Recognition of an SCP2 domain by an antibody Fv

A tyrosine set among methionines is the landmark of this site on the SCP2 domain-containing protein from Cytophagales. Together they form a hydrophobic helical patch, bordered by strands and loops rich in charged residues.

Target sequence: MSLEETTQKVASLAEKKGGSIGKKIKFRFDEGVISLDDSSNPTKVTNEDDYADCTVKVSLENFNKLMNGEMNAMGAYMMGKIKIEGDMSVAMKLSNLF

Starting Fv: VH: QVQLQESGPGLVKPSETLSLTCTVSGFSEDYYDWHWVRQAPGKGLEWLGVIYDHRRPKYNTPFTSRLTISVDTSKNQFSLKLSSVTAADTAVYYCAREDDGGLEHWGQGTLVTVSS VL: EIVLTQSPDFQSVTPKEKVTITCRASQSIYFFLHWYQQKPDQSPKLLIKHAFQLESGIPSRFSGSGSGTDFTLTINSLEAEDAATYYCQQRFNNSGTFGQGTKLEIK

Predicted complex (target, then binder):
Amino acid sequence: MSLEETTQKVASLAEKKGGSIGKKIKFRFDEGVISLDDSSNPTKVTNEDDYADCTVKVSLENFNKLMNGEMNAMGAYMMGKIKIEGDMSVAMKLSNLF
Amino acid sequence: QVQLQESGPGLVKPSETLSLTCTVSGFSEDYYDWHWVRQAPGKGLEWLGVIYDHRRPKYNTPFTSRLTISVDTSKNQFSLKLSSVTAADTAVYYCAREDDGGLEHWGQGTLVTVSS
Amino acid sequence: EIVLTQSPDFQSVTPKEKVTITCRASQSIYFFLHWYQQKPDQSPKLLIKHAFQLESGIPSRFSGSGSGTDFTLTINSLEAEDAATYYCQQRFNNSGTFGQGTKLEIK
Repeated sequence: MSLEETTQKVASLAEKKGGSIGKKIKFRFDEGVISLDDSSNPTKVTNEDDYADCTVKVSLENFNKLMNGEMNAMGAYMMGKIKIEGDMSVAMKLSNLF
Repeated sequence: QVQLQESGPGLVKPSETLSLTCTVSGFSEDYYDWHWVRQAPGKGLEWLGVIYDHRRPKYNTPFTSRLTISVDTSKNQFSLKLSSVTAADTAVYYCAREDDGGLEHWGQGTLVTVSS
Repeated sequence: EIVLTQSPDFQSVTPKEKVTITCRASQSIYFFLHWYQQKPDQSPKLLIKHAFQLESGIPSRFSGSGSGTDFTLTINSLEAEDAATYYCQQRFNNSGTFGQGTKLEIK
């Protein structure tokens, strides 16, 4: 699934679940980034490499598994399938979106 | 194998700026966070701050007005500047690299003495 | 601000003993706690990350446990080379504060 398709799915989730994080989170892939600004209403989703309170580095494939509930986020972190940098308290709120 | 080495003046006058550089050797192909930690003689470790992958730094609260952490990717270096120093800033200063949550790699440390 | 409090500050220990060192956080940091060993005139050395993950090259007599606010570093069958100061560190909320340290000395 492409970065563009993945971004559309994230934007759809943010529309339904916006406000549940309340902070800026960025997903970094080899293909680019998805920046989710949940610090204001409405939640803004872009592909710009902006400042974030928390950055999650992951492959697009594994990110889509996380969104589909096919992979547990904390298990993936402990196995090194995702890297989380910055404010870990923000990362702990990711399940609120998925 | 990554190696970190601190460098800079070992003696700094009160009210002046302490300036240190950490030079990183070895390869870097992944996302890393870069820390400064200090230790006053006979005391514990004190975290100063971090800079995330050449981006925005975060500082320990007591140092937010005096501390600057920056990076020069072209030289594989990151730096610390601490302004308006006093004798209380006398310490061994360490640079460290965070790979996967912990500080896996440390420099050997450099003693900086603040004295007139 | 997250404060880490270690216990004890100092312990005199006999080789072969089991030693426990505790670290208590002022708020939940989940498992984002790391343990370091520092010998005199040396840089700190990472022993355990994420409360329980033993670093490569660290002897298996070292182990860690806990989550939330209460964490323990255990040394099973202490050896003389384990005389050092031990620090916990949290890396949870964009900070990296350390506990005050626990010094172990051989009896």

The prefixes H: and L: mark the binder's heavy and light chains, target residues have no prefix, and numbering is sequential along each chain. All structures and binding effects are computed from modelled interfaces, and none is measured.

At the start, L:F31, L:F32, L:H50 and L:F92 cover much of the patch formed by M74, Y77, M78, M88 and M92, while the heavy chain faces the charged border. Each trial is made from, and compared with, the best design so far, called the parent sequence.

1. For H:Y31->V + L:F31->D + L:Q53->L, predicted affinity falls sharply, and the parent sequence is kept. H:Y31 rests against R28 and K57, L:F31 against M74, Y77 and M78, and L:Q53 against M78. The variant cannot be placed reliably, but valine has less reach than tyrosine, and aspartate is probably costly to bury among methionines.

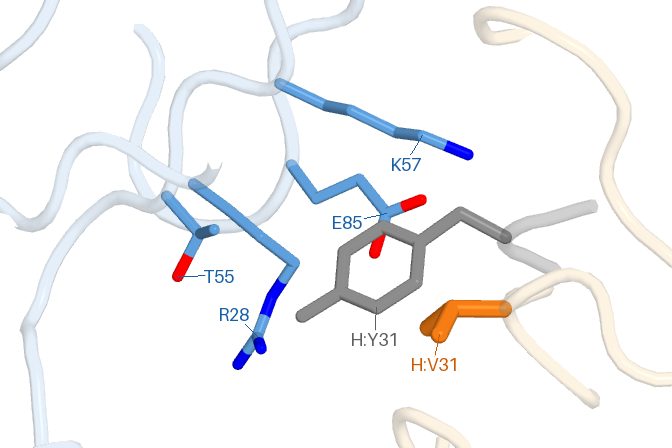
H:Y31->V overlaid on the parent pose near R28, T55, K57 and E85, with the old side chain gray, the new one orange and target residues blue. These views use one predicted model apiece and draw its polar contacts as dashes; the text follows the consensus of the predictions, so the two can differ.

2. With H:D30->P + L:F52->V + L:F92->M installed, the Fv is predicted to be an inferior binder, so the changes are dropped. Proline cannot keep the salt bridge from H:D30 to K57. The other changes remove aromatic rings from M78 and from M88 and S89, which may loosen the packing, although the new contacts are uncertain.

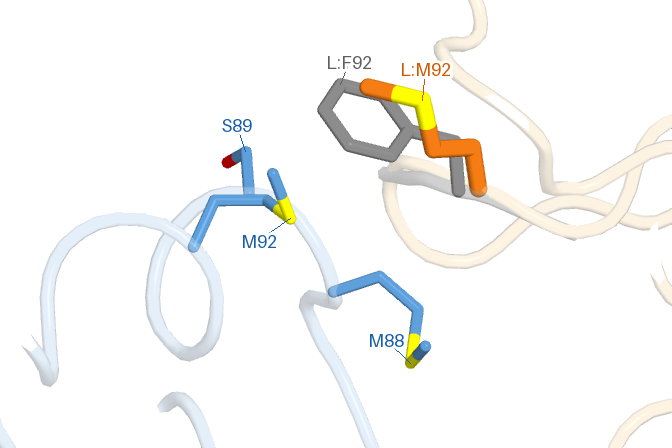
L:F92->M beside target residues M88, S89 and M92.

3. For H:D30->E + H:Y52->H + H:R55->K + H:G101->D, the computed effect on binding is unfavorable, and the parent sequence stands. Glutamate and lysine preserve the charges that face K57 and R28, while histidine shrinks the ring that covers G86. Aspartate may be unwelcome where glycine grazes Y77, but no dependable structure confirms this.

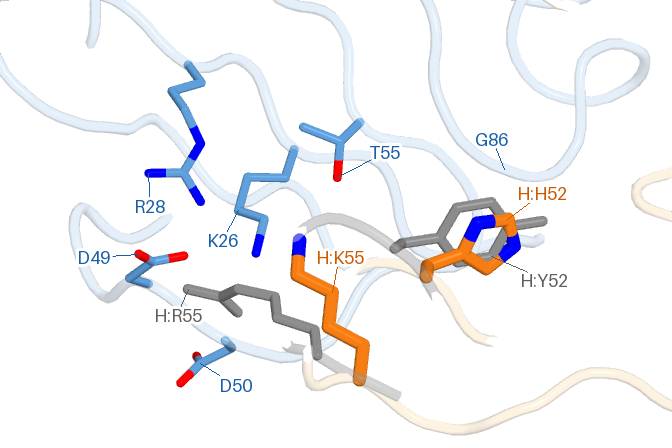
H:R55->K + H:Y52->H with target residues K26, R28, D49 and G86.

4. With H:Y52->L + H:R55->Y + L:Y30->F, the Fv is expected to bind less tightly, and nothing is carried forward. Removing H:R55 should ease repulsion from R28, yet the side chains on G86 and M92 change too. The new arrangement is unclear; either those changes outweigh the relief, or the arginine is more useful than its positive neighbour suggests.

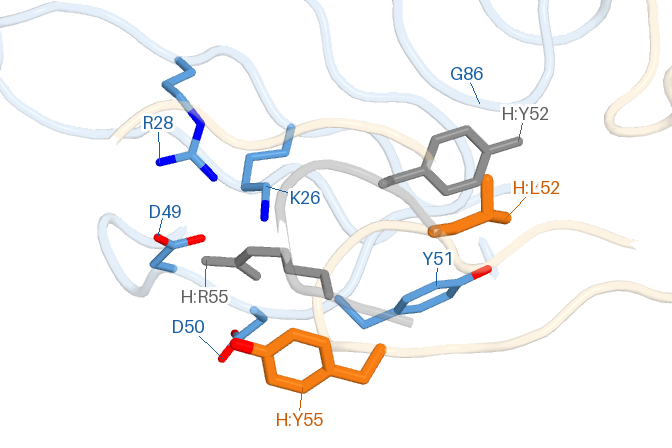
H:Y52->L + H:R55->Y with target residues R28, D49, Y51 and G86.

5. The predicted affinity of H:Y52->N + L:N94->Q + L:S95->T sinks below that of the parent sequence, which is retained. H:Y52 and L:N94 both meet G86, the latter also touching D87, while L:S95 has no lasting contact. Glycine leaves backbone exposed for a flat ring to cover, so losing the tyrosine is a plausible cost, though the variant's geometry is unsettled.

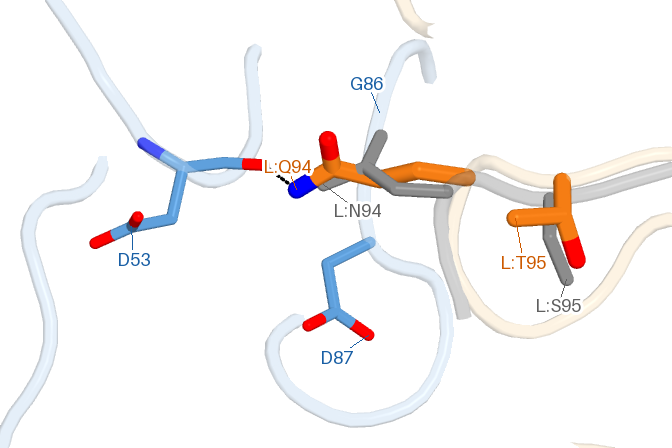
L:N94->Q + L:S95->T near target residues D53, G86 and D87.

6. For H:D30->T + L:F32->I + L:F52->Y + L:N93->G, modelled affinity falls, and the variant is set aside. L:F32 spans Y77, M88 and M92, a surface that isoleucine may cover poorly. The charge facing K57 also disappears, the ring on M78 gains a hydroxyl, and a side chain brushing D87 is removed. These effects cannot be separated.

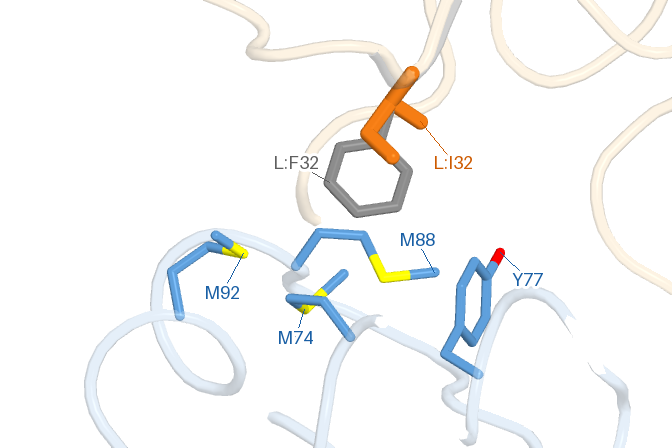
L:F32->I superimposed on the parent pose, among M74, Y77, M88 and M92.

7. With H:Y31->I + L:F92->I + L:N93->R installed, the Fv is predicted to be a far poorer binder, leaving the parent sequence in place. Branched aliphatic groups replace the rings lying on R28 and K57 and on M88 and S89. No clear binding mode emerges, and any attraction between the new arginine and D87 appears insufficient to compensate.

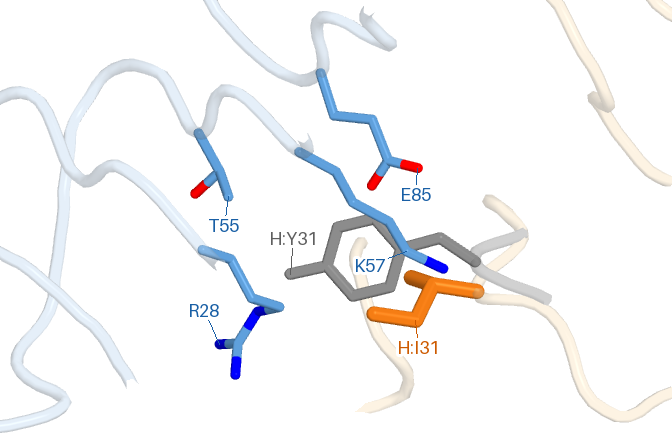
H:Y31->I overlaid on the parent pose, with R28, T55, K57 and E85.

8. The computed verdict on L:F31->I + L:Q53->I + L:R91->S + L:S95->T is strongly unfavorable, and the set is discarded. L:F31 and L:Q53 share M78, whereas L:R91 only skims M88. The arginine might help shape the binder's own loops, but without a trustworthy model of the variant, the contacts do not identify the damaging change.

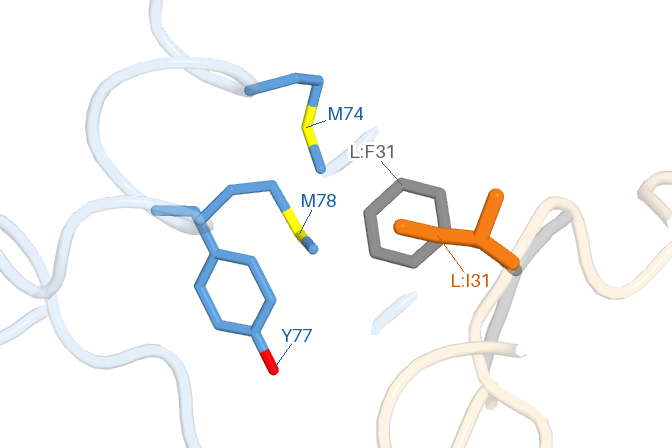
L:F31->I placed on the parent pose, beside M74, Y77 and M78.

9. With H:R55->N + L:F32->Y + L:N94->H, the Fv is expected to bind much less tightly, so the parent sequence continues. The changes remove a charge near R28, put a ring where asparagine meets G86 and D87, and add a hydroxyl at L:F32. Burying that hydroxyl near M88 and M92 could be expensive, although its position is uncertain.

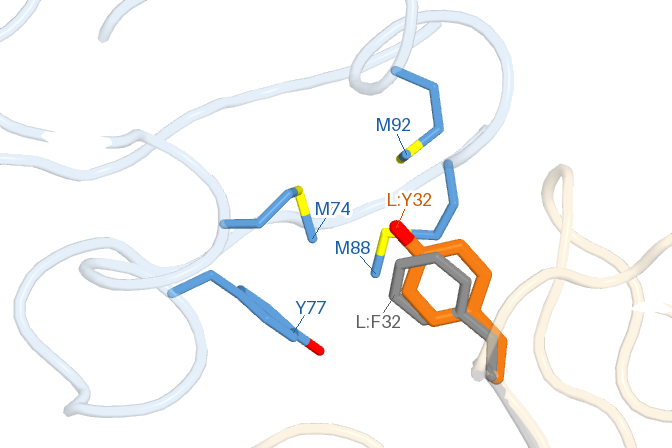
L:F32->Y overlaid on the parent pose, among M74, Y77, M88 and M92.

10. The predicted affinity of H:R55->S + L:F32->W + L:Q53->M drops below that of the parent sequence, and the changes are not kept. Their contacts are undefined, and the partners of R28 and M78 are altered along with L:F32. Still, aliphatic, hydroxylated and larger replacements for this phenylalanine have all accompanied losses, suggesting a close fit.

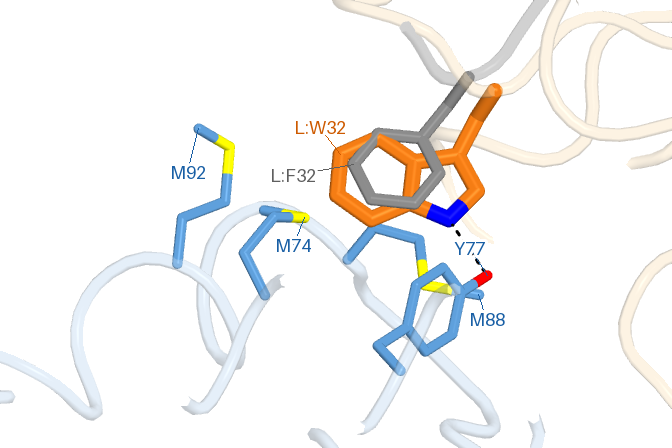
L:F32->W with target residues M74, Y77, M88 and M92.

11. For L:Y30->F + L:Q53->I + L:F92->L, computed affinity falls steeply, and the parent sequence remains. The original residues touch M92, M78 and the M88–S89 segment, respectively, and L:F92 also forms a main-chain hydrogen bond with M88. Leucine could in principle keep that bond, so the ring may help position the backbone, but the variant has no reliable placement to show this.

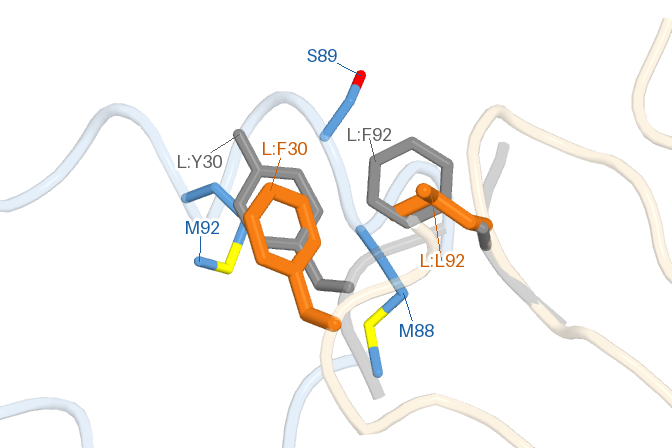
L:F92->L + L:Y30->F beside M88, S89 and M92.

12. With H:D30->W + L:Y30->M + L:F92->L installed, the Fv is predicted to be a much weaker binder and is passed over. Tryptophan cannot form a salt bridge with K57, and methionine replaces the ring on M92. The new contacts are unknown. A second large loss with L:F92->L casts suspicion on it, though both trials also alter L:Y30.

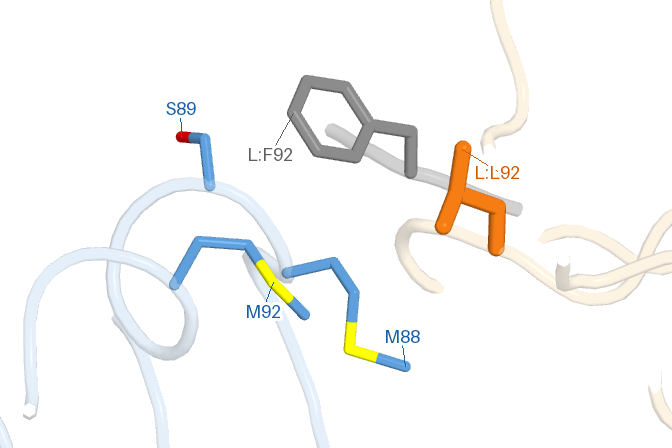
L:F92->L with target residues M88, S89 and M92.

13. For H:Y31->F + H:H54->R + L:F31->I, the predicted effect on binding is favorable, and this variant becomes the parent sequence. Where tyrosine lies on R28 and K57, H:F31 lies across T55, K57, K83, I84 and E85. Shedding the hydroxyl may let the ring settle against the nonpolar parts of these strand residues. Neither H:H54 nor H:R54 holds a steady contact, and L:I31 keeps M78 while giving up M74 and Y77.

Elsewhere, L:F92 gains a main-chain hydrogen bond with S89, and the salt bridge from H:D30 to K57 is lost, so it appears dispensable. L:F31->I also occurs in trial 8, a reminder that a group's outcome does not judge each member.

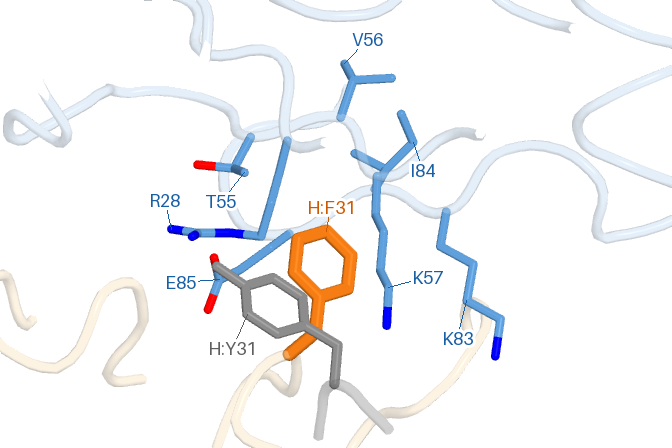
H:Y31->F with R28, T55, K57, K83, I84 and E85.

14. With H:F31->W + L:F32->I + L:H50->W + L:F92->Y, the Fv is expected to bind far less tightly, and the trial 13 design stays. Tryptophan may crowd the strand surface under H:F31 and disrupt the hydrogen bond from L:H50 to Y77. Both phenylalanines on M88 change as well, and the modelled complex is too uncertain to apportion the loss.

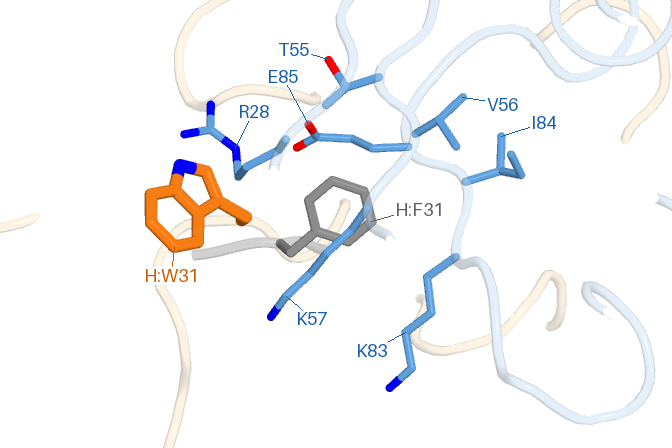
H:F31->W superimposed on the parent pose, near T55, K57, K83, I84 and E85.

15. The predicted affinity of H:S28->T + H:Y32->F + H:R56->Y + H:G101->M rises far above that of the parent sequence, and all four changes are carried forward. Where glycine only grazes Y77, H:M101 reaches I84 and M88, extending the hydrophobic interface. H:Y56 keeps the arginine's packing against Y51 and adds a hydrogen bond to its backbone. These are the likeliest contributors, though neither is tested alone; H:T28 and H:F32 make no persistent contact.

In addition, L:F32 picks up M74, and H:R55 gains a salt bridge with D49 while approaching the like-charged R28. The salt bridge from H:D53 to K26 and the hydrogen bond from L:Q53 to the M78 backbone are lost.

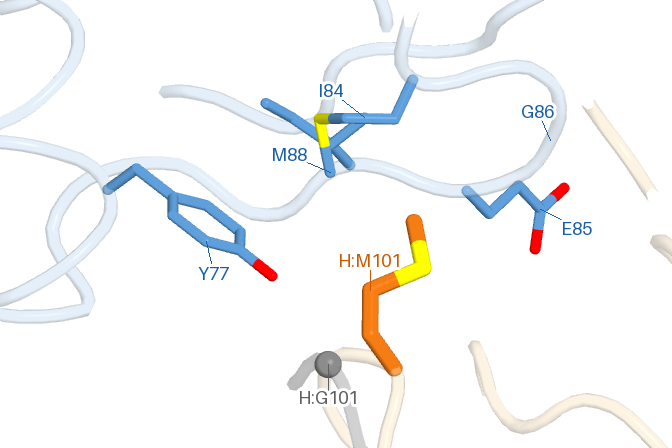
H:G101->M with Y77, I84, E85, G86 and M88.

16. For H:Y52->F + H:D99->E + H:D100->T + L:F92->E, predicted affinity falls sharply, and the changes are rejected. In the parent sequence, H:Y52 covers E85 and G86, H:D100 brushes Y77 and K83, and H:D99 has no stable partner on the target. The variant's pose is doubtful, but glutamate at L:F92 probably sacrifices packing on M88 and S89 and may unsettle the main-chain bonds there.

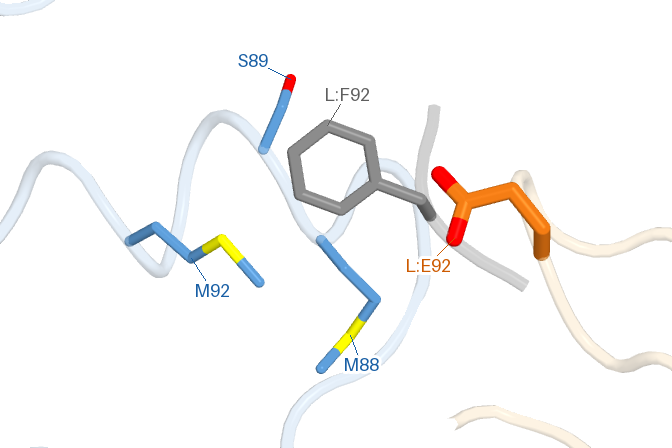
L:F92->E beside M88, S89 and M92.

The best design overall comes from trial 15 and carries H:S28->T + H:Y31->F + H:Y32->F + H:H54->R + H:R56->Y + H:G101->M + L:F31->I. Its interface is modelled with confidence, and it is predicted to bind far better than the starting Fv.

Final Fv: VH: QVQLQESGPGLVKPSETLSLTCTVSGFTEDFFDWHWVRQAPGKGLEWLGVIYDRRYPKYNTPFTSRLTISVDTSKNQFSLKLSSVTAADTAVYYCAREDDMGLEHWGQGTLVTVSS VL: EIVLTQSPDFQSVTPKEKVTITCRASQSIYIFLHWYQQKPDQSPKLLIKHAFQLESGIPSRFSGSGSGTDFTLTINSLEAEDAATYYCQQRFNNSGTFGQGTKLEIK

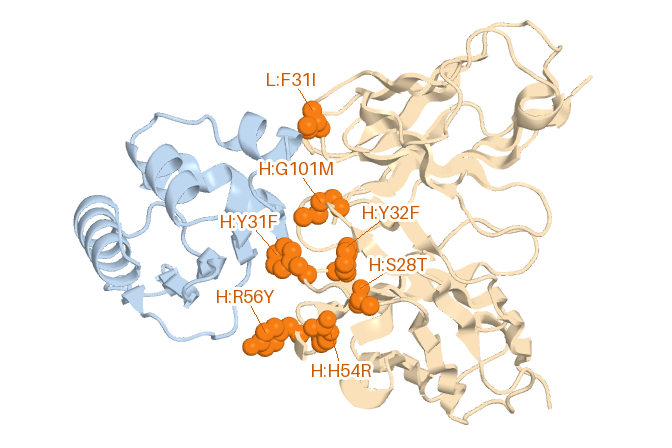
The whole final complex, with the target pale blue, the binder pale orange and side chains that differ from the start as orange spheres.

On the helical patch, the predictions favor plain phenyl rings: L:F32 among M74, Y77, M88 and M92, and L:F92 against M88 and S89, where it also pairs backbone with backbone. L:H50 supplies a hydrogen bond to Y77, L:Y30 covers M92, and the smaller L:I31 is accommodated on M78. In the heavy chain, they favor a flexible hydrophobic side chain, H:M101, reaching I84 and M88; a phenyl ring, H:F31, across the strands; and tyrosines, H:Y52 and H:Y56, at G86 and Y51.

The predictions discourage replacing L:F32, L:F92 or H:Y52, bringing acidic groups against the methionine patch, putting branched or oversized residues in place of H:F31, and making L:Q53 hydrophobic. Each preference is inferred from changes made in groups. Charge pairing at the border seems more negotiable, since salt bridges come and go and some like charges remain close as the design improves. What the predictions appear to reward most is closely fitted nonpolar packing, supported by hydrogen bonds to the target's backbone.